Engineer: The target is a nitroreductase from Mycobacteriaceae, possibly a single domain of it. The site of interest is a surface of beta strands bordered by loops and a short stretch of helix, and the binder is a nanobody.

Target sequence: MLTDTPLIRGVVRRFNKHALNPAMMHLAGRRHWYAAVMRHTGRRSGRHYATPVVADRVANGFIVPLPYGTDVDWLRNVQASGAAAVSVGGHTYDVVEPEIIDAATAGPQLSPRRRRVFQAFGIKRFVKLKMDRS

Starting nanobody: QVQLVESGGALVQPGGSLRLSCAASGFTVSSSEMRWYRQAPGKEREWVATIPHTRGSAAYEDSVKGRFTISRDDARNTVYLQMNSLKPEDTAVYYCAKNLNNDWDPNEELSWGQGTQVTVSS

In silico complex, binder last:
């Protein structure tokens, strides 16, 4: 039953780049795509913010795809402070040491199913965050 | 029961340095997110710096980056703000703050000290 999410597999490969634009990506995965929340500190305000994200648990933290590239506010906030939290499955995990990684580095750490999904969406960049307290 | 007492505010010349202290009671600063704010006359309080409860780096408002450093001394249960290269624009009452809610909760409820006056006279 681990492969019973066929709606994600409907992404059309490279020949139709409009099907992979940010708007289509957001819509195609909406039901379970943003199952996590990135909690971060505003780099200009010092306030806490919460942003829906995709976050995949890995051995020592989380890997988060960056479908809109690296110039998004939540990532800039996390990079500026070096600290954030990921809320998923009713738990909140303190995370540190954000590191931008490419798909070749992220892929081996992801489950085969998740790797194929991110490849199908054309995700080229990810951020890895280390667990602060296991 | 949370209490914060700021001290160390003074009159200084532009380019000078000053260290503010925030003595805390009713909780442990080593496991808490601690912040400094400031309020100039006729203006709203603005965020200055945060030291996280995690191993993450401290964060600073853009205009004070490179000049101000927030730190803590766990043995004295005290938070500091080291202010270097002071400018007239840094003149304000400085407040130490602790978030009473979940450290990451966007619905923040802050406990404040009474503040300490810093005046940078040109």
């Amino acid at each position: 039953m681990l492969t019973d999410t066929p709606l994600i597999r409907g992404v059309v490969r490279r020949f139709n780049k409009h099907a992979l634009n940010p708007a289509m990506m957001h819509l195609a995965g909406r039901r379970h795509w943003y199952a996590a929340v990135m909690r971060h500190t505003g780099r200009r305000s010092g306030r806490h913010y919460a942003t829906p994200v995709v976050a995949d648990r890995v051995a020592n933290g989380f890997i988060v795809p960056l479908p809109y590239g690296t110039d998004v506010d939540w990532l800039r906030n996390v990079q500026a402070s070096g600290a954030a939290a990921v809320s998923v499955g009713g738990h909140t995990y303190d995370v540190v040491e954000p590191e931008i990684i490419d798909a070749a580095t992220a892929g081996p750490q992801l489950s085969p199913r998740r790797r194929r999904v991110f490849q199908a969406f054309g995700i080229k960049r990810f951020v890895k965050l280390k667990m602060d307290r296991s | 029961q949370v209490q914060l007492v700021e001290s160390g505010g003074a009159l200084v010349q532009p380019g000078g340095s000053l260290r503010l202290s925030c003595a805390a009671s009713g909780f442990t600063v080593s496991s808490s997110e601690m912040r400094w704010y400031r309020q100039a006359p006729g203006k709203e309080r603005e965020w200055v710096a945060t030291i996280p409860h995690t191993r993450g780096s401290a964060a600073y408002e853009d205009s004070v980056k490179g000049r101000f450093t927030i730190s803590r001394d766990d043995a004295r249960n005290t938070v500091y703000l080291q202010m270097n290269s002071l400018k007239p624009e840094d003149t304000a009452v400085y407040y130490c703050a602790k978030n009473l809610n979940n450290d990451w909760d966007p619905n923040e409820e802050l406990s404040w000290g009474q503040g300490t006056q810093v005046t940078v006279s040109s």

Analyst: Every gain or loss described here is a computed estimate, as is every structure, and none is a measurement. Residues are numbered sequentially along each chain, without an antibody numbering scheme.

Engineer: What does Trp104Met do in the binder's CDR3?

Analyst: It underperforms the start in silico. A flexible side chain replaces a broad aromatic ring, but neither design has a reliable placement on the target, so contacts cannot explain the loss.

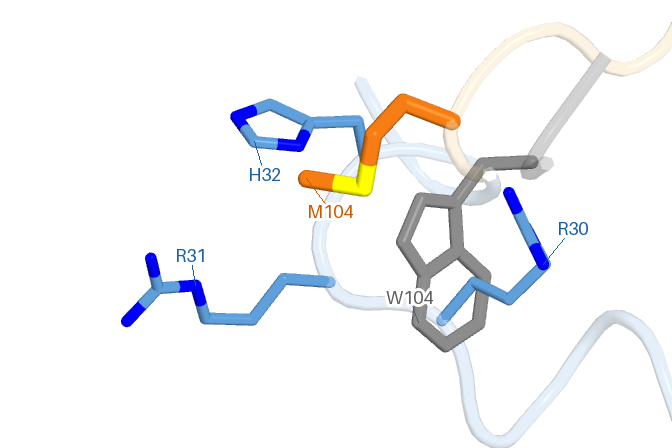
Trp104Met near target Arg30, Arg31 and His32, with the old binder laid onto the new pose, the old side chain gray, the new one orange and target residues blue. Dashes in these pictures mark polar contacts in a single prediction; the text goes by what most predictions agree on, which may be fewer bonds.

Engineer: And Val29Phe, in CDR1?

Analyst: That mutation is predicted to be damaging. It adds hydrophobic bulk, and the binding pose remains uncertain.

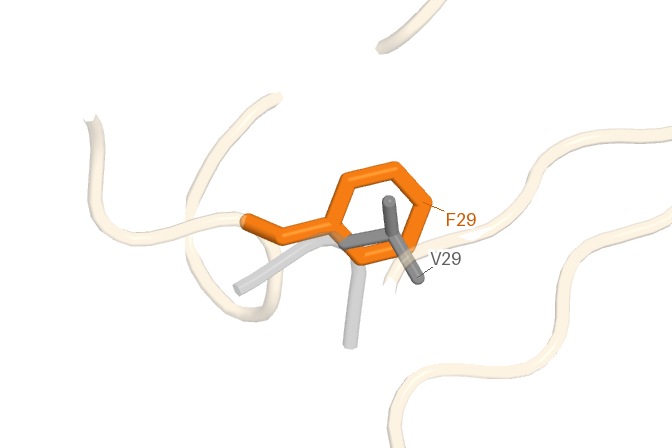
Val29Phe, with no target residue close enough to draw.

Engineer: How does Asp105Met fare in CDR3?

Analyst: The design is less likely to bind than the start, by the model. It gives up a negative charge, with no dependable pose to show whether that matters.

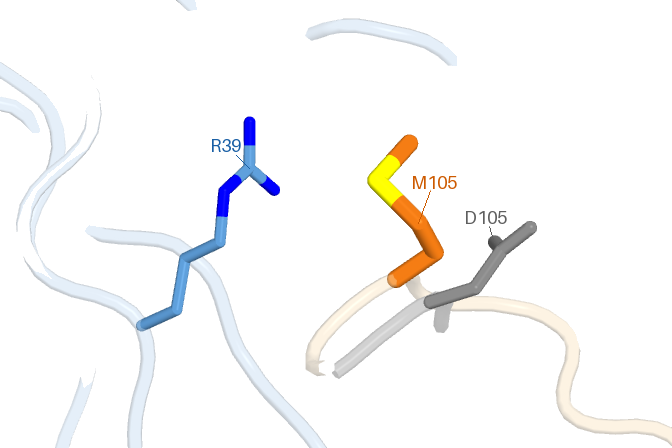
Asp105Met near target Arg39, with the old binder laid onto the new pose.

Engineer: What about a charge in CDR3, with Trp104Glu?

Analyst: It underperforms in silico. As with methionine, the ring is gone and the docking is unresolved.

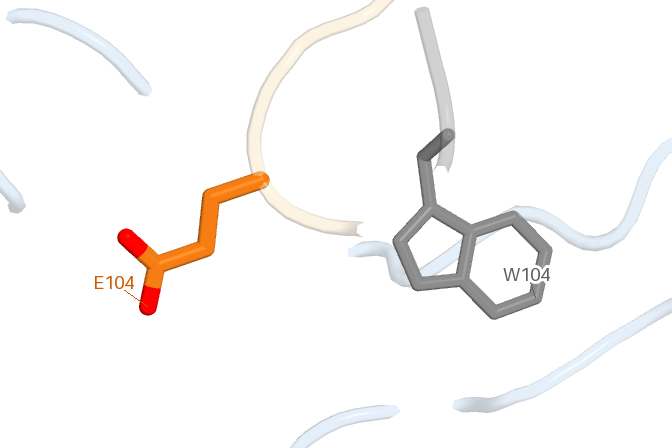
Trp104Glu, with the old binder laid onto the new pose and no target residue near enough to draw.

Engineer: What happens with Glu33Leu, in CDR1?

Analyst: Exchanging the acid for a hydrophobic side chain is predicted to be damaging. There are no trustworthy contacts to interpret.

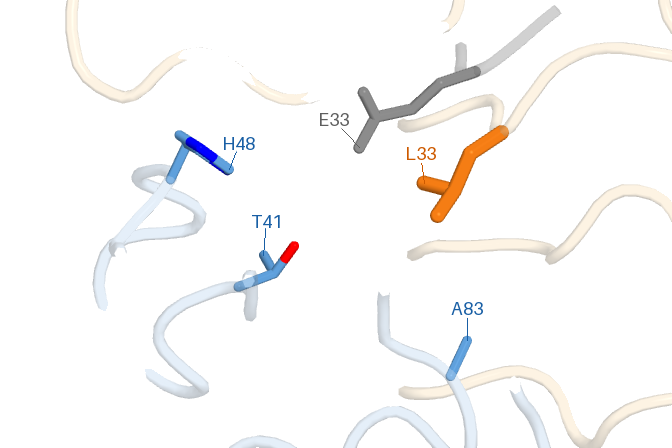
Glu33Leu with target Thr41, His48 and Ala83.

Engineer: And Arg35Ser, also in CDR1?

Analyst: By the model, it makes binding less likely. A long, positive side chain becomes short and neutral, and the pose stays unsettled. The start remains the best design so far.

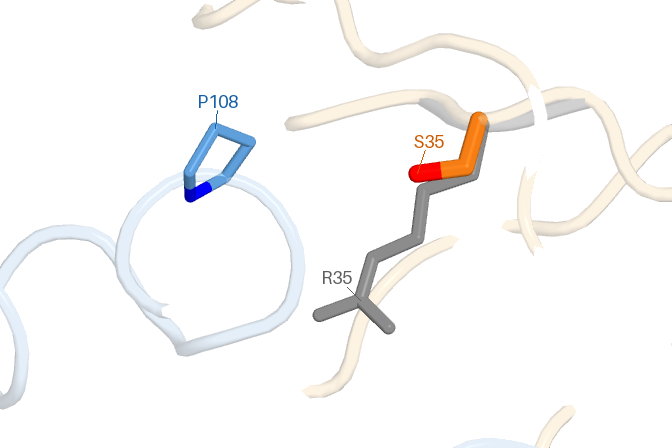
Arg35Ser near target Pro108, with the old binder laid onto the new pose.

Engineer: What does Thr54Ile do in CDR2?

Analyst: It outperforms the start in silico and is carried forward. Where the threonine design had no clear placement, binder Ile54 rests against target Ala83, Asp94 and Val96. Isoleucine keeps threonine's branched shape but is larger and lacks the hydroxyl, which plausibly suits the nonpolar alanine and valine on these strands.

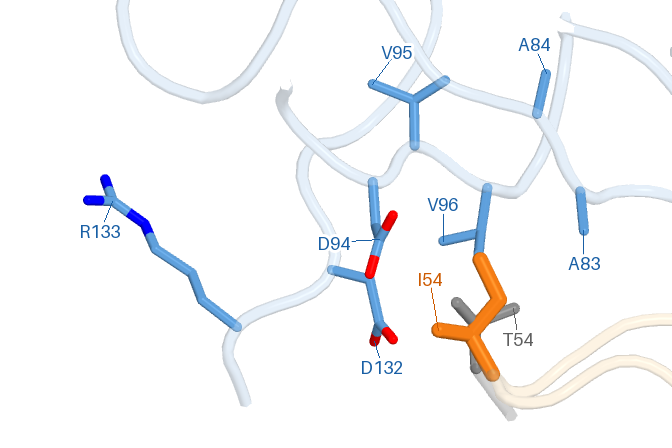
Thr54Ile among target residues including Ala83, Asp94, Val96 and Asp132.

Engineer: On that background, how does Pro106Thr fare in CDR3?

Analyst: It is predicted to be advantageous. Binder Pro106 only grazes target Arg39, Arg47, His48 and Ala50, whereas threonine settles against target His48 and Tyr49. Binder Glu108 also gains packing and a hydrogen bond with His48, although binder Trp104 loses contact with target Ala83. Removing proline's backbone constraint may let the loop fit the strand more closely. The best design so far is now Thr54Ile/Pro106Thr.

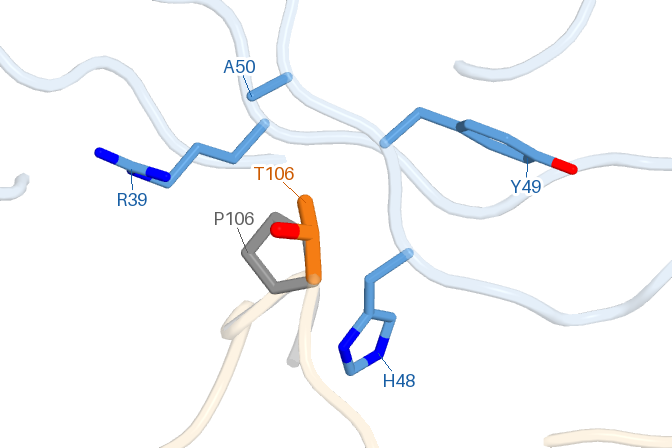
Pro106Thr with target Arg39, His48, Tyr49 and Ala50.

Engineer: What about His53Gln, in CDR2?

Analyst: That design is far less likely to bind than the best design so far, by the model. Binder His53 hydrogen-bonds to target Asp94, and with glutamine the nanobody has no reliable pose. Glutamine can donate hydrogen bonds too, so the ring's shape or the direction of its bond may be what counts.

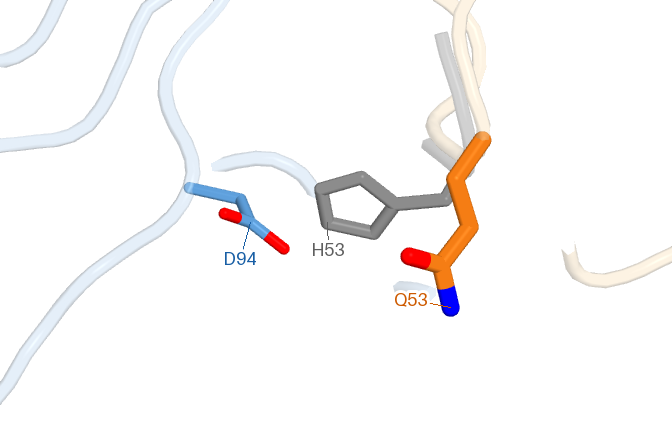
His53Gln beside target Asp94.

Engineer: And Arg35Val, in CDR1?

Analyst: It is predicted to be severely damaging. Binder Arg35 hydrogen-bonds to target His48 and the backbone of target Gly46, while the valine design cannot be placed with confidence. Valine has neither the reach nor the polar groups for those bonds. The earlier loss with serine also fits a need for length, though that comparison has no clear pose behind it.

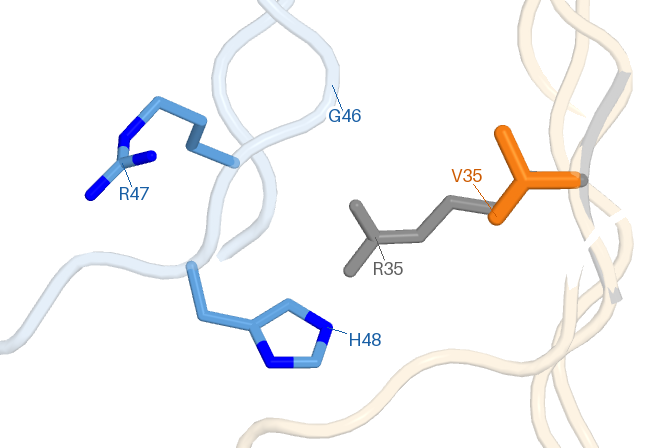
Arg35Val laid onto the earlier design's pose, with target Gly46, Arg47 and His48.

Engineer: What does reversing a CDR3 charge do, with Glu108Lys?

Analyst: The design underperforms in silico. Binder Glu108 lies against target Arg47 and His48, hydrogen-bonding to the histidine's backbone and side chain. Lysine holds no steady contact, probably because it cannot accept hydrogen bonds and is repelled by Arg47.

Elsewhere, binder Arg55, Trp104 and Asn107 gain packing against target Val96, Ala83 and Arg47, respectively. Binder Glu33 loses its packing against target His48, as does binder Thr106 against target Tyr49. The new contacts apparently fail to compensate, and the glutamate stays.

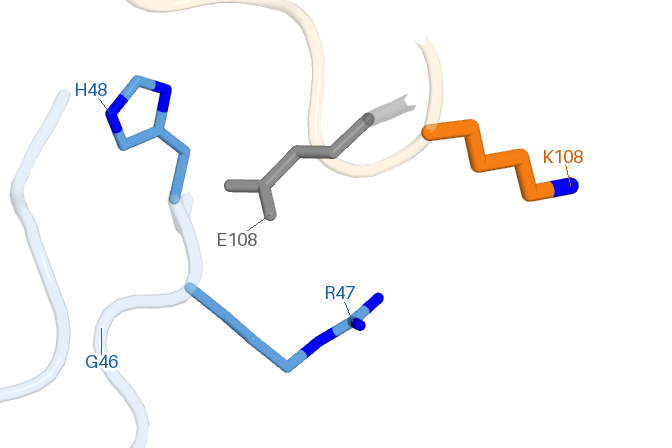
Glu108Lys with target Gly46, Arg47 and His48.

Engineer: How about Ser57Gly, in CDR2?

Analyst: Binding becomes much less likely, by the model. Binder Ser57 shares a backbone-to-backbone hydrogen bond with target Ser81, and the glycine design has no dependable pose. Glycine could make the same bond, so the contact alone does not explain this. Added flexibility may unsettle the loop.

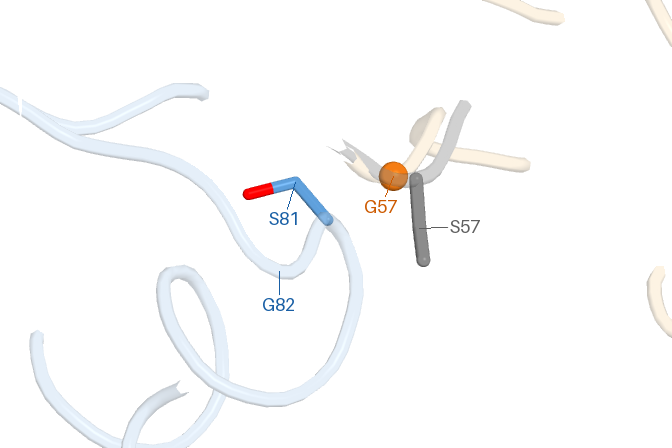
Ser57Gly beside target Ser81 and Gly82.

Engineer: What about a different aromatic in CDR3, with Trp104Phe?

Analyst: It underperforms by a wide margin in silico. Binder Trp104 spreads across target Arg39, His40, Ala84 and Ala85 and hydrogen-bonds to target Asp94. With phenylalanine, the docking becomes uncertain. Since methionine and glutamate also lose ground on the starting background, this position seems to favor the full indole, with its broad face and NH donor.

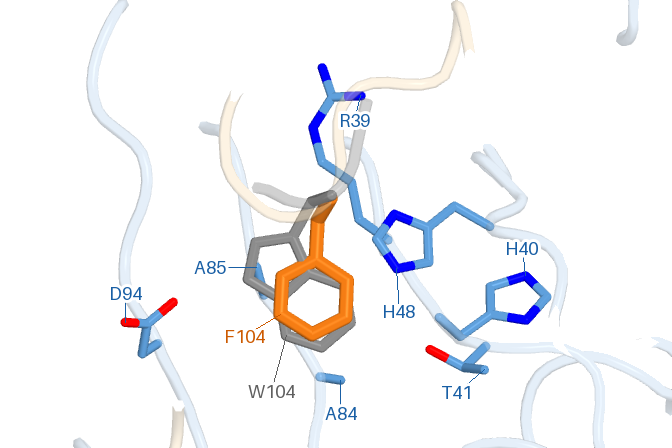
Trp104Phe among target residues including Arg39, His40, Ala84, Ala85 and Asp94.

Engineer: And Arg55Gly, in CDR2?

Analyst: The mutation is predicted to be highly damaging. Binder Arg55 merely brushes target Val96, yet the glycine design has no settled placement. So light a contact does not account for the loss, which might instead reflect loop flexibility or charge.

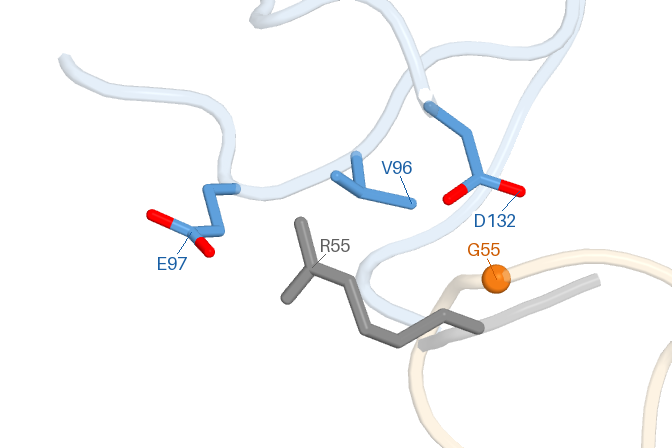
Arg55Gly laid onto the earlier design's pose, with target Val96, Glu97 and Asp132.

Engineer: What does Pro52Phe do in the same loop?

Analyst: It greatly outperforms Thr54Ile/Pro106Thr in silico and joins the best design so far. Binder Pro52 contacts target Ala83, and phenylalanine keeps that contact while reaching target Thr41 and Ser81. Binder Trp104 regains its contact with Ala83, while binder Glu33 loses its packing against target His48. The larger ring probably covers a patch of small side chains that proline leaves partly exposed.

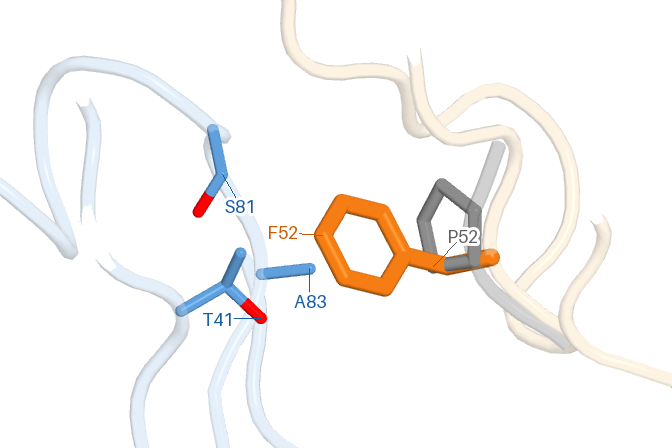
Pro52Phe with target Thr41, Ser81 and Ala83.

Engineer: How does Asn99Tyr fare in CDR3?

Analyst: By the model, that design is far less likely to bind, so asparagine stays. Binder Asn99 only skims target His48, whereas tyrosine lies against target Ser111 and Pro112 in a different pose. The bulky ring may not fit the previous arrangement, and its new contacts come with a move away from it.

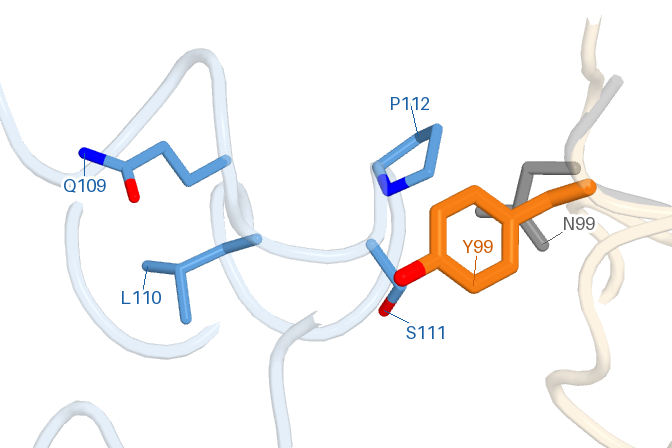
Asn99Tyr near target Gln109, Leu110, Ser111 and Pro112, with the old binder laid onto the new pose.

Engineer: Which design is best overall?

Analyst: Pro52Phe/Thr54Ile/Pro106Thr far outperforms the start in silico, and its interface is predicted with confidence.

Its sequence: QVQLVESGGALVQPGGSLRLSCAASGFTVSSSEMRWYRQAPGKEREWVATIFHIRGSAAYEDSVKGRFTISRDDARNTVYLQMNSLKPEDTAVYYCAKNLNNDWDTNEELSWGQGTQVTVSS

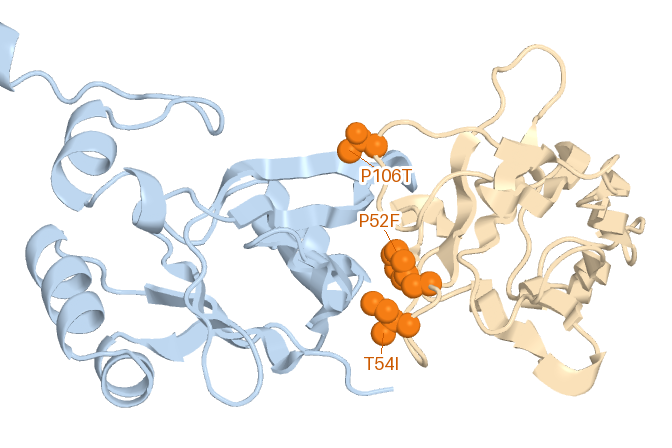
The whole final complex, with the target pale blue, the binder pale orange and the Pro52Phe/Thr54Ile/Pro106Thr side chains as orange spheres.

Engineer: What does this target want from a binder?

Analyst: The predictions favor hydrophobic bulk in CDR2, with an aromatic Phe52 over target Thr41, Ser81 and Ala83, and a branched Ile54 against target Asp94, Val96 and Asp132. They also favor ring-borne hydrogen bond donors for Asp94, supplied by binder His53 and Trp104, with the tryptophan covering the neighboring strands as well.

Target His48 is the other polar anchor. It hydrogen-bonds with binder Glu33, Arg35, Glu108 and the backbone of Asp105, which suggests keeping the acids and the long arginine. Beside them, the binder's compact Thr106 fits against target His48, Tyr49 and Ala50. The binder's framework Trp47 covers the target from Arg43 to Gly46, and binder Ala59 meets target Ser81.

In the binder, the predictions argue against glycine at 55 or 57, glutamine at 53, a short side chain at 35, a positive charge at 108, bulky aromatics at 29 or 99, and replacing Trp104. Hydrophobic substitutes at 33 and 105 are also disfavored, though that evidence, like that for 29, comes only from designs with uncertain poses.